# Minibinder against cobalamin adenosyltransferase (Pseudomonadota)

Target sequence: MDNNQQFTLVQPSFSLTEQASLSLLQAAVNKASGLGIKATVSVVDASGRQLAFLKMAGSFLVSSELSQKKAITAAGMGLNTVDLENVLASAPARVLDGLNQAGDFTVIGGGVPLYWEGVLVGGIGVSGGSEDEDIECALSAAEVLTS

Starting minibinder: SSTALRLLRVYRDSLIENSNVDPEEIEEAFEDVEEAIEETEGSSAEERVEEIASALRRLRARLPRPITPFRLRSFARLLLLIAAAEAEAAAASS

Folding the sequences together gives this model.
């Protein structure tokens, strides 16, 4: 089988390592601490499956589910959740209804896709502060993948 | 501009920011999809979806493999859903 034929049915892909996931969690927590907030952080792979989760002591219970929705949405769309919020502000109502019924979708800011050299490898979601604070934490953490 | 076009532009700009590919190459690759969205604003939902989907396949062929947007299936499906819904809304208001 020649090398070109090897990728007809399957192909290699990039996946986040556990070291990358731990670094992402630590960077988000470091930023949250610097802002004086208690955050919950979720990291998912490109398919939206959980890779890592960290709840800072004292963060709200609702932040756990929301951080995961933010991560899954960002990974699935390849866009920051706040940017989706801005775009969908004028979408026809049936689009919004369909997305809200999915259950794993949110446009609340704080979800950021994770790229390695233009390849989507996952998503990170942060909840626990204001929307702007959550966004800042997620963006700061995503810099782990941009040297 | 339409919601579909705004979504496409936000996605394009995200790829520019997150890759080392020349921004102009990414912009040129997206031109077919932008044209398909604009040229089908008055079309039926079915025609609009077909034209945009065809342009999305050409976009996939033009982008370097590591940043091929069609690995992001949710984005493509959302773009097509929005484009169809816009066509249906326009028909209902005529």
């Amino acid at each position: 089988m020649d090398n070109n034929q090897q990728f007809t049915l399957v192909q290699p892909s990039f996946s986040l390592t556990e070291q990358a996931s731990l670094s992402l969690l630590q960077a988000a927590v470091n930023k949250a601490s610097g802002l004086g907030i208690k955050a919950t952080v979720s990291v998912v792979d490109a398919s939206g499956r959980q890779l890592a989760f960290l709840k800072m002591a004292g963060s709200f219970l609702v932040s756990s589910e929301l951080s995961q929705k933010k991560a899954i949405t960002a990974a699935g769309m390849g866009l920051n959740t706040v940017d989706l919020e801005n775009v969908l502000a004028s979408a026809p109502a049936r689009v919004l209804d369909g997305l809200n019924q999915a259950g794993d979708f949110t446009v609340i800011g704080g979800g950021v896709p994770l790229y390695w050299e233009g390849v989507l490898v996952g998503g990170i979601g942060v909840s626990g502060g204001s929307e702007d604070e959550d966004i800042e934490c997620a963006l700061s953490a995503a810099e782990v993948l941009t040297s | 501009s339409s919601t579909a076009l705004r979504l496409l532009r936000v996605y394009r700009d995200s790829l520019i920011e997150n890759s080392n590919v020349d921004p102009e190459e990414i912009e040129e690759a997206f031109e077919d999809v932008e044209e398909a969205i604009e040229e089908t604003e008055g079309s039926s939902a079915e025609e609009r979806v077909e034209e945009i989907a065809s342009a999305l396949r050409r976009l996939r062929a033009r982008l370097p493999r590591p940043i091929t947007p069609f690995r992001l299936r949710s984005f493509a499906r959302l773009l097509l859903l929005i484009a169809a819904a816009e066509a249906e809304a326009a028909a209902a208001s005529s």

The complexes here are model-generated, and every binding outcome is a prediction from scoring those modelled interfaces, not a measurement.

## V10H

This mutation replaces a valine in the binder's helix 1 with histidine; the reference is the starting design. Computed V10H against the reference comes out negative for binding, so V10 stays. In the reference, V10 rests against two aliphatic target residues, L79 and V87. H10 keeps the V87 contact but loses L79, while the binder's F70 gains a contact with the target's A46. A likely reason is polarity: histidine is a poorer match than valine for a greasy patch.

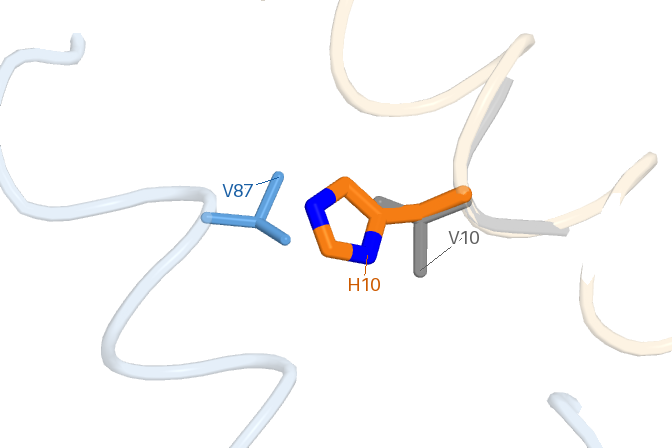
V10H beside the target's V87, with the old side chain in gray, the new one in orange and the target residue in blue. In every panel, a dashed line is a polar contact in that particular model; some don't hold up in repeat predictions, and the text doesn't count them.

## A85I

Here a small alanine in helix 4 becomes a much larger isoleucine. Against the target, A85I makes for a worse binder in the prediction, and the reference is unchanged. A85 sits against the target's P92. I85 reaches V95 and G98 instead, and its neighbours rearrange: the binder's E88 loses its salt bridge with the target's R94, and L78 loses L99, although I82 picks up L99 and F70 picks up A46. The added bulk probably disturbs this part of the interface more than its new contacts repay.

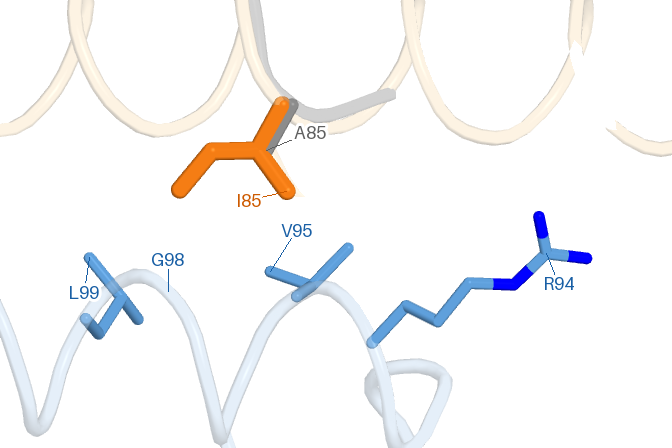
A85I with the target's R94, V95, G98 and L99.

## I82V

This step trims one carbon from an aliphatic side chain in helix 4. Per the model, binding after I82V moves upward relative to the reference, and V82 is carried forward. I82 touches the target's L88 and V95; V82 holds on to V95 only. The gains are elsewhere: the binder's R77 forms a salt bridge with the target's D104, L81 meets G98, and A85 now lies against R94. The residue's own contacts do not explain the improvement, but the smaller side chain may let the surrounding helix fit better.

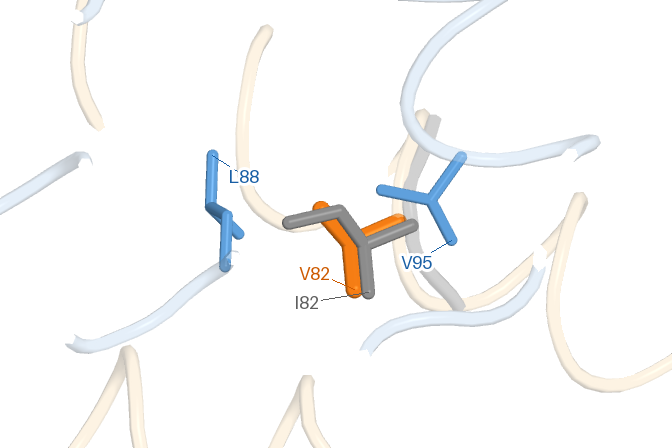
I82V with the target's L88 and V95.

## E88R

The mutation reverses the charge of a helix 4 residue, from glutamate to arginine. The E88R variant is predicted to show binding on par with the reference, which therefore stays as it was. E88 pairs with the target's R94 in a salt bridge and lies against it. R88 keeps only a marginal contact with that residue, as expected when two positive charges face each other. The binder's L81 also loses G98, A85 loses R94, and R65 loses Q11. Why so much lost contact carries no predicted penalty is not clear from the model.

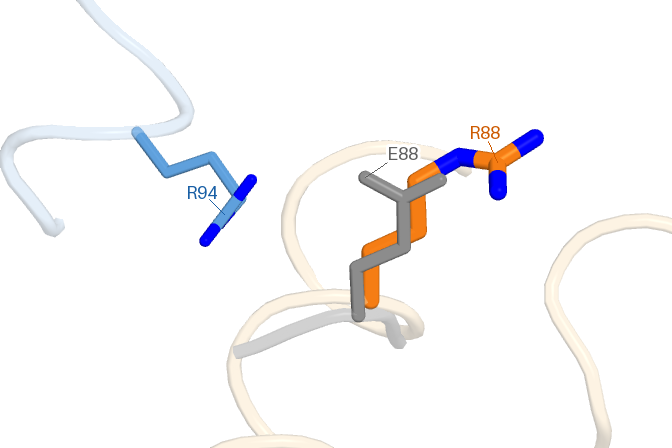
E88R with the target's R94.

## R71I

An arginine in helix 4 gives way to isoleucine, which has no charge and cannot hydrogen-bond through its side chain. Under R71I, predicted binding to the target is unaffected, and R71 remains in the reference. R71 lies along the target's G76 and L120 and hydrogen-bonds to Y115. I71 has no lasting contact with the target at all. Nearby, the binder's S14 loses L79, and F70 loses S47 and G48. The contacts would suggest a cost, yet none is predicted, so they do not explain this result.

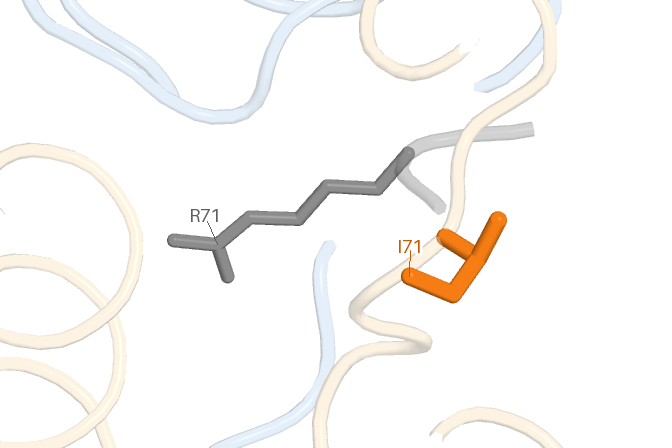
R71I, where no target residue is close enough to be drawn.

## R6A + S19R + R71P

Three mutations come together: R6A in helix 1, S19R in a loop and R71P in helix 4. In this model, the combination appears to leave the binder no better or worse at binding the target, and none of the three is kept.

R6 hydrogen-bonds to the target's S90 and to the backbone of V87; A6 has only a faint contact with V87. S19 grazes G118, whereas R19 settles against Y115. P71 replaces the arginine's contacts with slight ones to A75, G76, M77 and L120, and the hydrogen bond to Y115 is gone. The binder's L81 gains V95, while Y11, S14 and R65 each lose a contact. Gains may offset losses here, but the step cannot show which mutation does what.

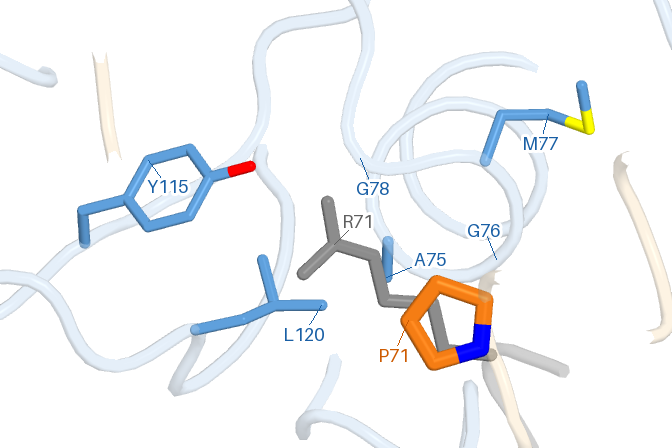
R71P with the target's A75, G76, M77, G78, Y115 and L120.

## E88S

This step returns to E88 and tries serine, which is short and uncharged. Computed E88S against the reference is negative for binding, and E88 stays. The salt bridge with the target's R94 disappears, leaving S88 with only a light touch on that residue. The binder's R71 gains G78 and contacts Y115 with its side chain, while T3, Y11 and F70 each lose a contact.

Losing the salt bridge is a tempting explanation, but E88R loses it too and is predicted to cost nothing. Serine's small size may matter as well, since it leaves less side chain to cover R94.

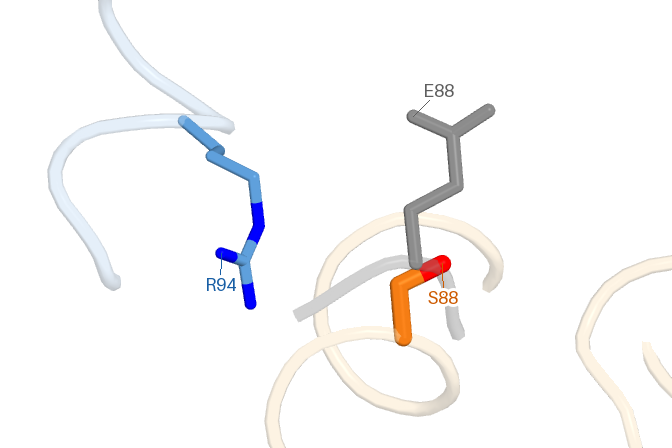
E88S with the target's R94.

## L7I + F70Y + R71D

Three mutations are again made at once: L7I in helix 1, and F70Y and R71D side by side in helix 4. Against the target, the combination makes for a worse binder, as predicted, and the reference keeps all three original residues.

I7 retains the contact that L7 makes with the target's V87. The larger change is at position 70: F70 spreads over A46, S47, G48, A75 and G76, while Y70 only brushes A46 and S47. D71 still meets L120 but gives up G76 and the hydrogen bond to Y115. S74 gains a hydrogen bond to the backbone of G76, and the backbone of A85 gains one to R94. The reduced contact at position 70 could contribute, since tyrosine adds a polar hydroxyl to a ring that was purely hydrophobic, but the step does not separate the three.

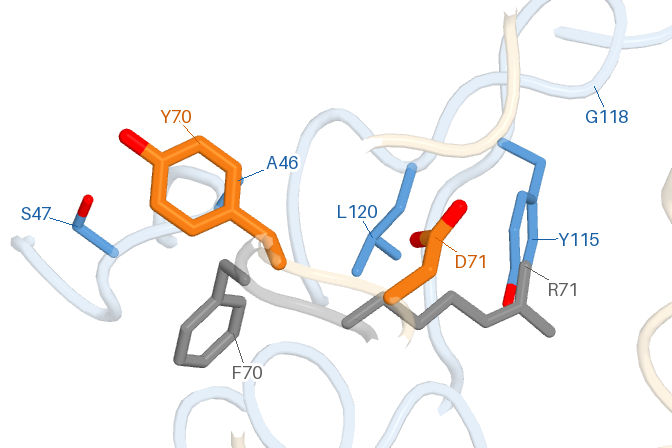
F70Y and R71D with the target's A46, S47, Y115, G118 and L120.

## A85V

Position 85 in helix 4 is tried again, now with valine, which is intermediate in size between alanine and isoleucine. Per the model, binding after A85V moves downward relative to the reference, and A85 is retained. A85 touches the target's R94 and V95. V85 keeps both and adds P92, so it has more contact of its own. Elsewhere, the binder's E88 no longer lies against R94, Y11 loses M77 and R65 loses Q11. As with isoleucine, extra bulk at this position probably costs more than it brings.

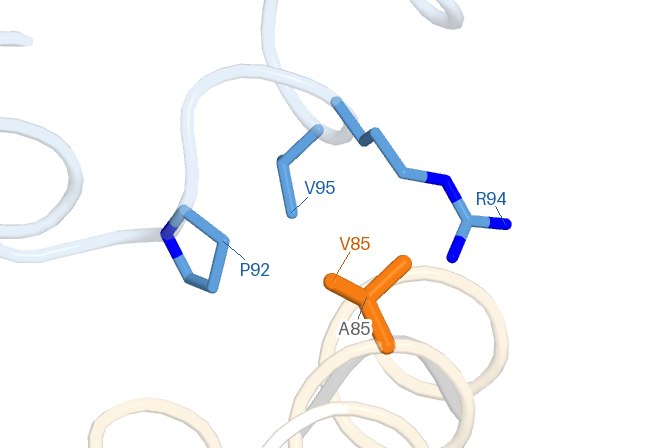
A85V with the target's P92, R94 and V95.

## L78I

This mutation exchanges one aliphatic residue in helix 4 for another of the same size and different shape. The L78I variant is predicted to show binding on par with the reference, so L78 stays. Both side chains sit against the target's M77, L99 and F105, a hydrophobic trio. Around them, the binder's R77 loses its salt bridge with D104, T3 loses A91, and R65 exchanges Q11 for F7. The unchanged hydrophobic contact probably accounts for the flat result.

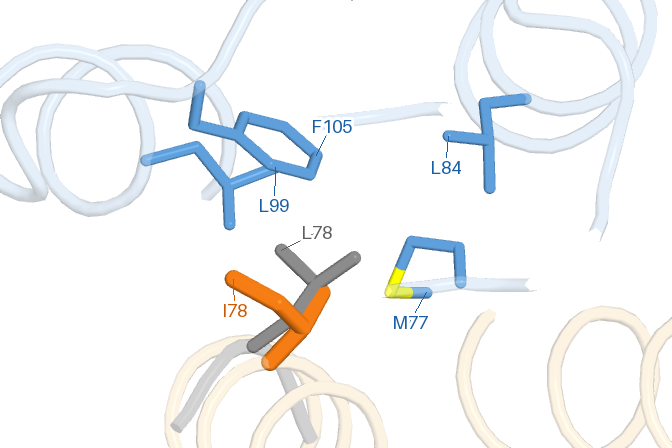
L78I with the target's M77, L84, L99 and F105.

## A85G

Position 85 now goes the other way, from alanine to glycine, which has no side chain beyond a hydrogen. Under A85G, predicted binding to the target is better, and G85 enters the reference. A85's contacts with the target's R94 and V95 shrink to a faint one with V95. The binder's T3 also loses A91, L81 loses G98 and R65 loses Q11. Contact is lost throughout, yet the prediction improves. Together with the isoleucine and valine results, this suggests that space is tight here and that less side chain is better.

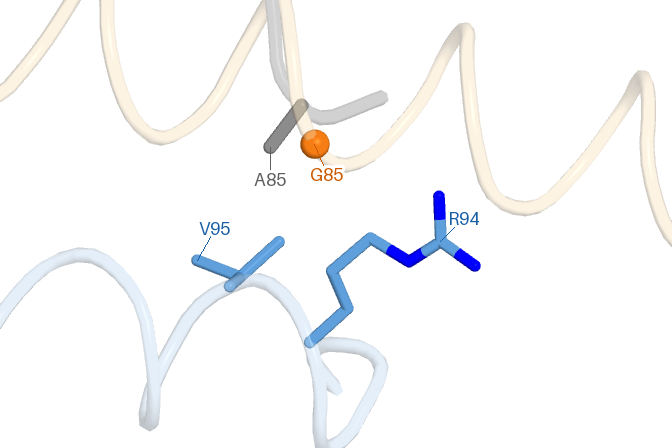
A85G with the target's R94 and V95.

## A89F

Near the end of helix 4, alanine is replaced by the large aromatic phenylalanine. In this model, A89F appears to leave the binder worse at binding the target, and A89 is kept. Both residues sit against the target's P92. The binder's R77 gains a hydrogen bond to the backbone of A102, while E88 loses its packing against R94. The bulky ring gains no new target residue, and its size may be what disturbs E88 nearby.

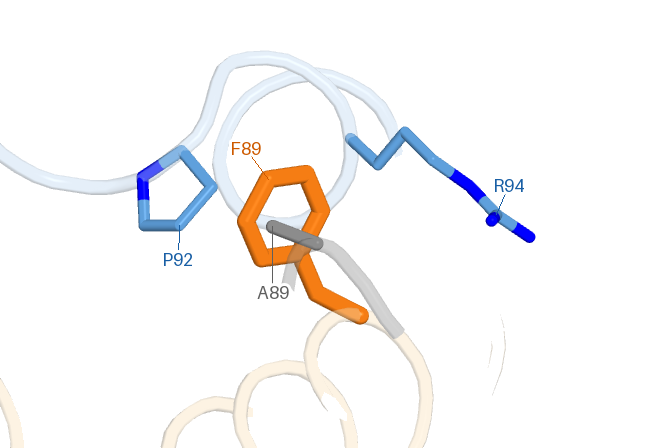
A89F with the target's P92 and R94.

## R65D

In the loop before helix 4, a positive arginine becomes a negative aspartate. Computed R65D against the reference is positive for binding, and D65 is carried forward. Neither residue does much at the interface: R65 and D65 alike make only passing contact with the target's Q11. The one other change is a loss, as the binder's R71 no longer hydrogen-bonds to Y115. The contacts do not explain the gain.

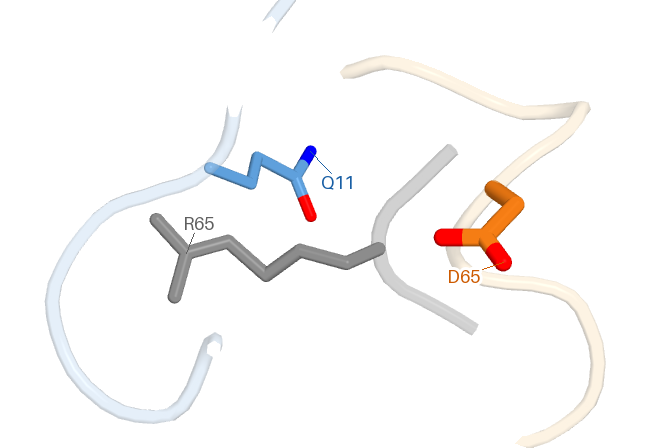
R65D with the target's Q11.

## R71Q

Arginine 71 in helix 4 is now changed to glutamine, which is polar but shorter and uncharged. Against the target, R71Q makes for a much worse binder, according to the prediction, and R71 stays. In the current reference R71 touches only L120; Q71 touches L120 and G76 as well. Nothing in these contacts accounts for so large a drop. It is also puzzling beside R71I, which lost every contact in an earlier reference and came out flat.

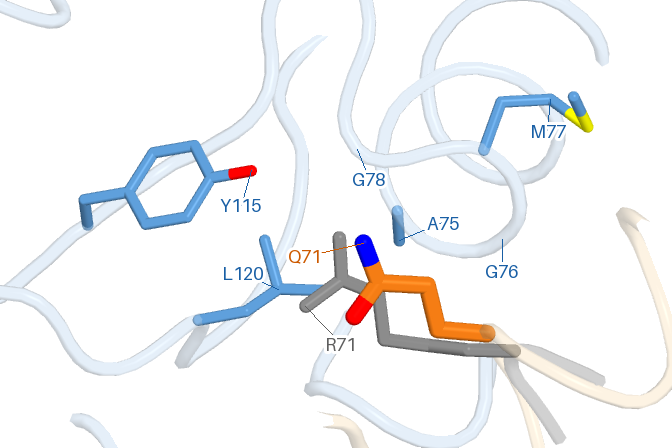
R71Q with the target's A75, G76, M77, G78, Y115 and L120.

## R6E

This step reverses the charge at position 6 in helix 1. Per the model, binding after R6E moves neither up nor down relative to the reference, and R6 remains. R6 hydrogen-bonds to the target's S90 and to the backbone of V87. E6 loses both bonds but lies against V87. That remaining contact may make up for the lost bonds.

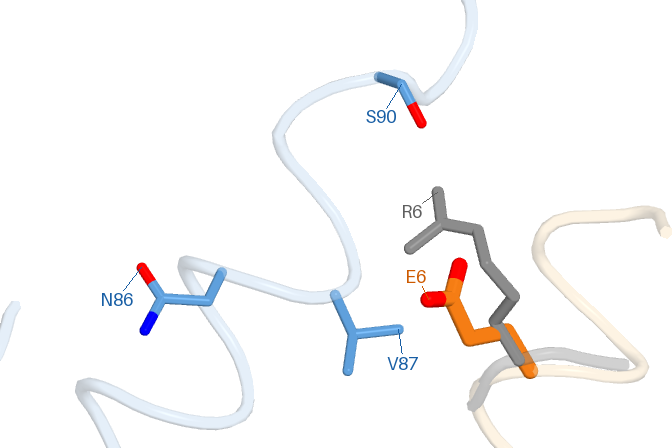
R6E with the target's N86, V87 and S90.

## T3V + V21E + A89E

The step combines T3V in helix 1, V21E in a loop and A89E in helix 4. The triple variant is predicted to show stronger binding than the reference, and all three mutations are carried forward.

T3 only skims the target's V87, L88, S90 and A91, while V3 sits firmly against S90 and A91. Position 21 has no lasting target contact before or after. E89 makes fuller contact with P92 than A89 did. The firmer contacts at positions 3 and 89 may both help, but the three mutations are not tested separately.

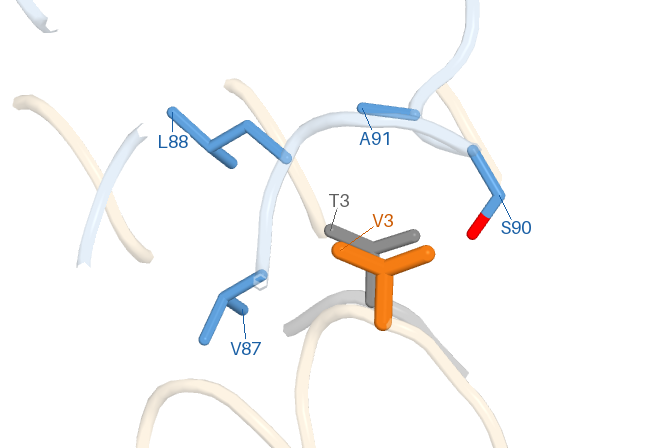
T3V with the target's V87, L88, S90 and A91.

## The final design

The last reference is the best design overall, predicted to bind far better than the starting one. It carries T3V, V21E, R65D, I82V, A85G and A89E.

Final minibinder: SSVALRLLRVYRDSLIENSNEDPEEIEEAFEDVEEAIEETEGSSAEERVEEIASALRRLRARLPDPITPFRLRSFARLLLLVAAGEAEEAAASS

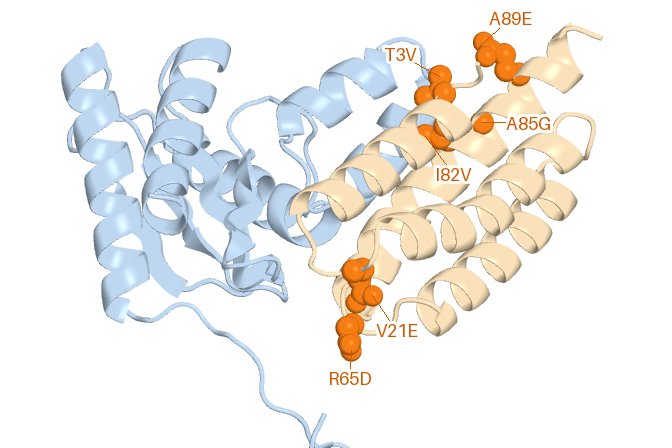
The whole final complex, with the target in pale blue, the binder in pale orange and the side chains that differ from the start as orange spheres.

## What this target wants from a binder

The modelled interface rests on two binder helices. In helix 1, L7 and V10 cover the target's V87, and V10 also meets L79. The predictions favor an aliphatic residue at position 10, where histidine does worse. Position 6 is forgiving: glutamate is predicted to match arginine despite losing its hydrogen bonds. Valine at position 3 is promising, though it was tested only in a combination.

In helix 4, F70, F75, L78 and L81 supply most of the hydrophobic contact. Position 78 accepts leucine or isoleucine against M77, L99 and F105, and position 82 favors valine over isoleucine. F70 has broad contact, and its change to tyrosine appears only in a losing combination, so keeping phenylalanine is the cautious choice.

Size matters most clearly at position 85, beside the target's R94 and V95: glycine is favored over alanine, and both valine and isoleucine lose to alanine. At position 89, phenylalanine is disfavored, while glutamate belongs to a winning combination. E88 forms a salt bridge with R94 and is worth keeping, since serine is predicted to be worse, but the flat result for arginine means that the salt bridge alone cannot be called essential.

Two positions call for caution. The predictions weigh heavily against glutamine at position 71, although isoleucine came out level in an earlier reference, and the contacts do not reconcile the two. Aspartate is favored over arginine at position 65, also without a visible reason. Overall, the predictions favor aliphatic contact on V87, L79, M77 and L99, very little bulk at position 85, and a check on neighbouring residues before counting any new contact as a gain.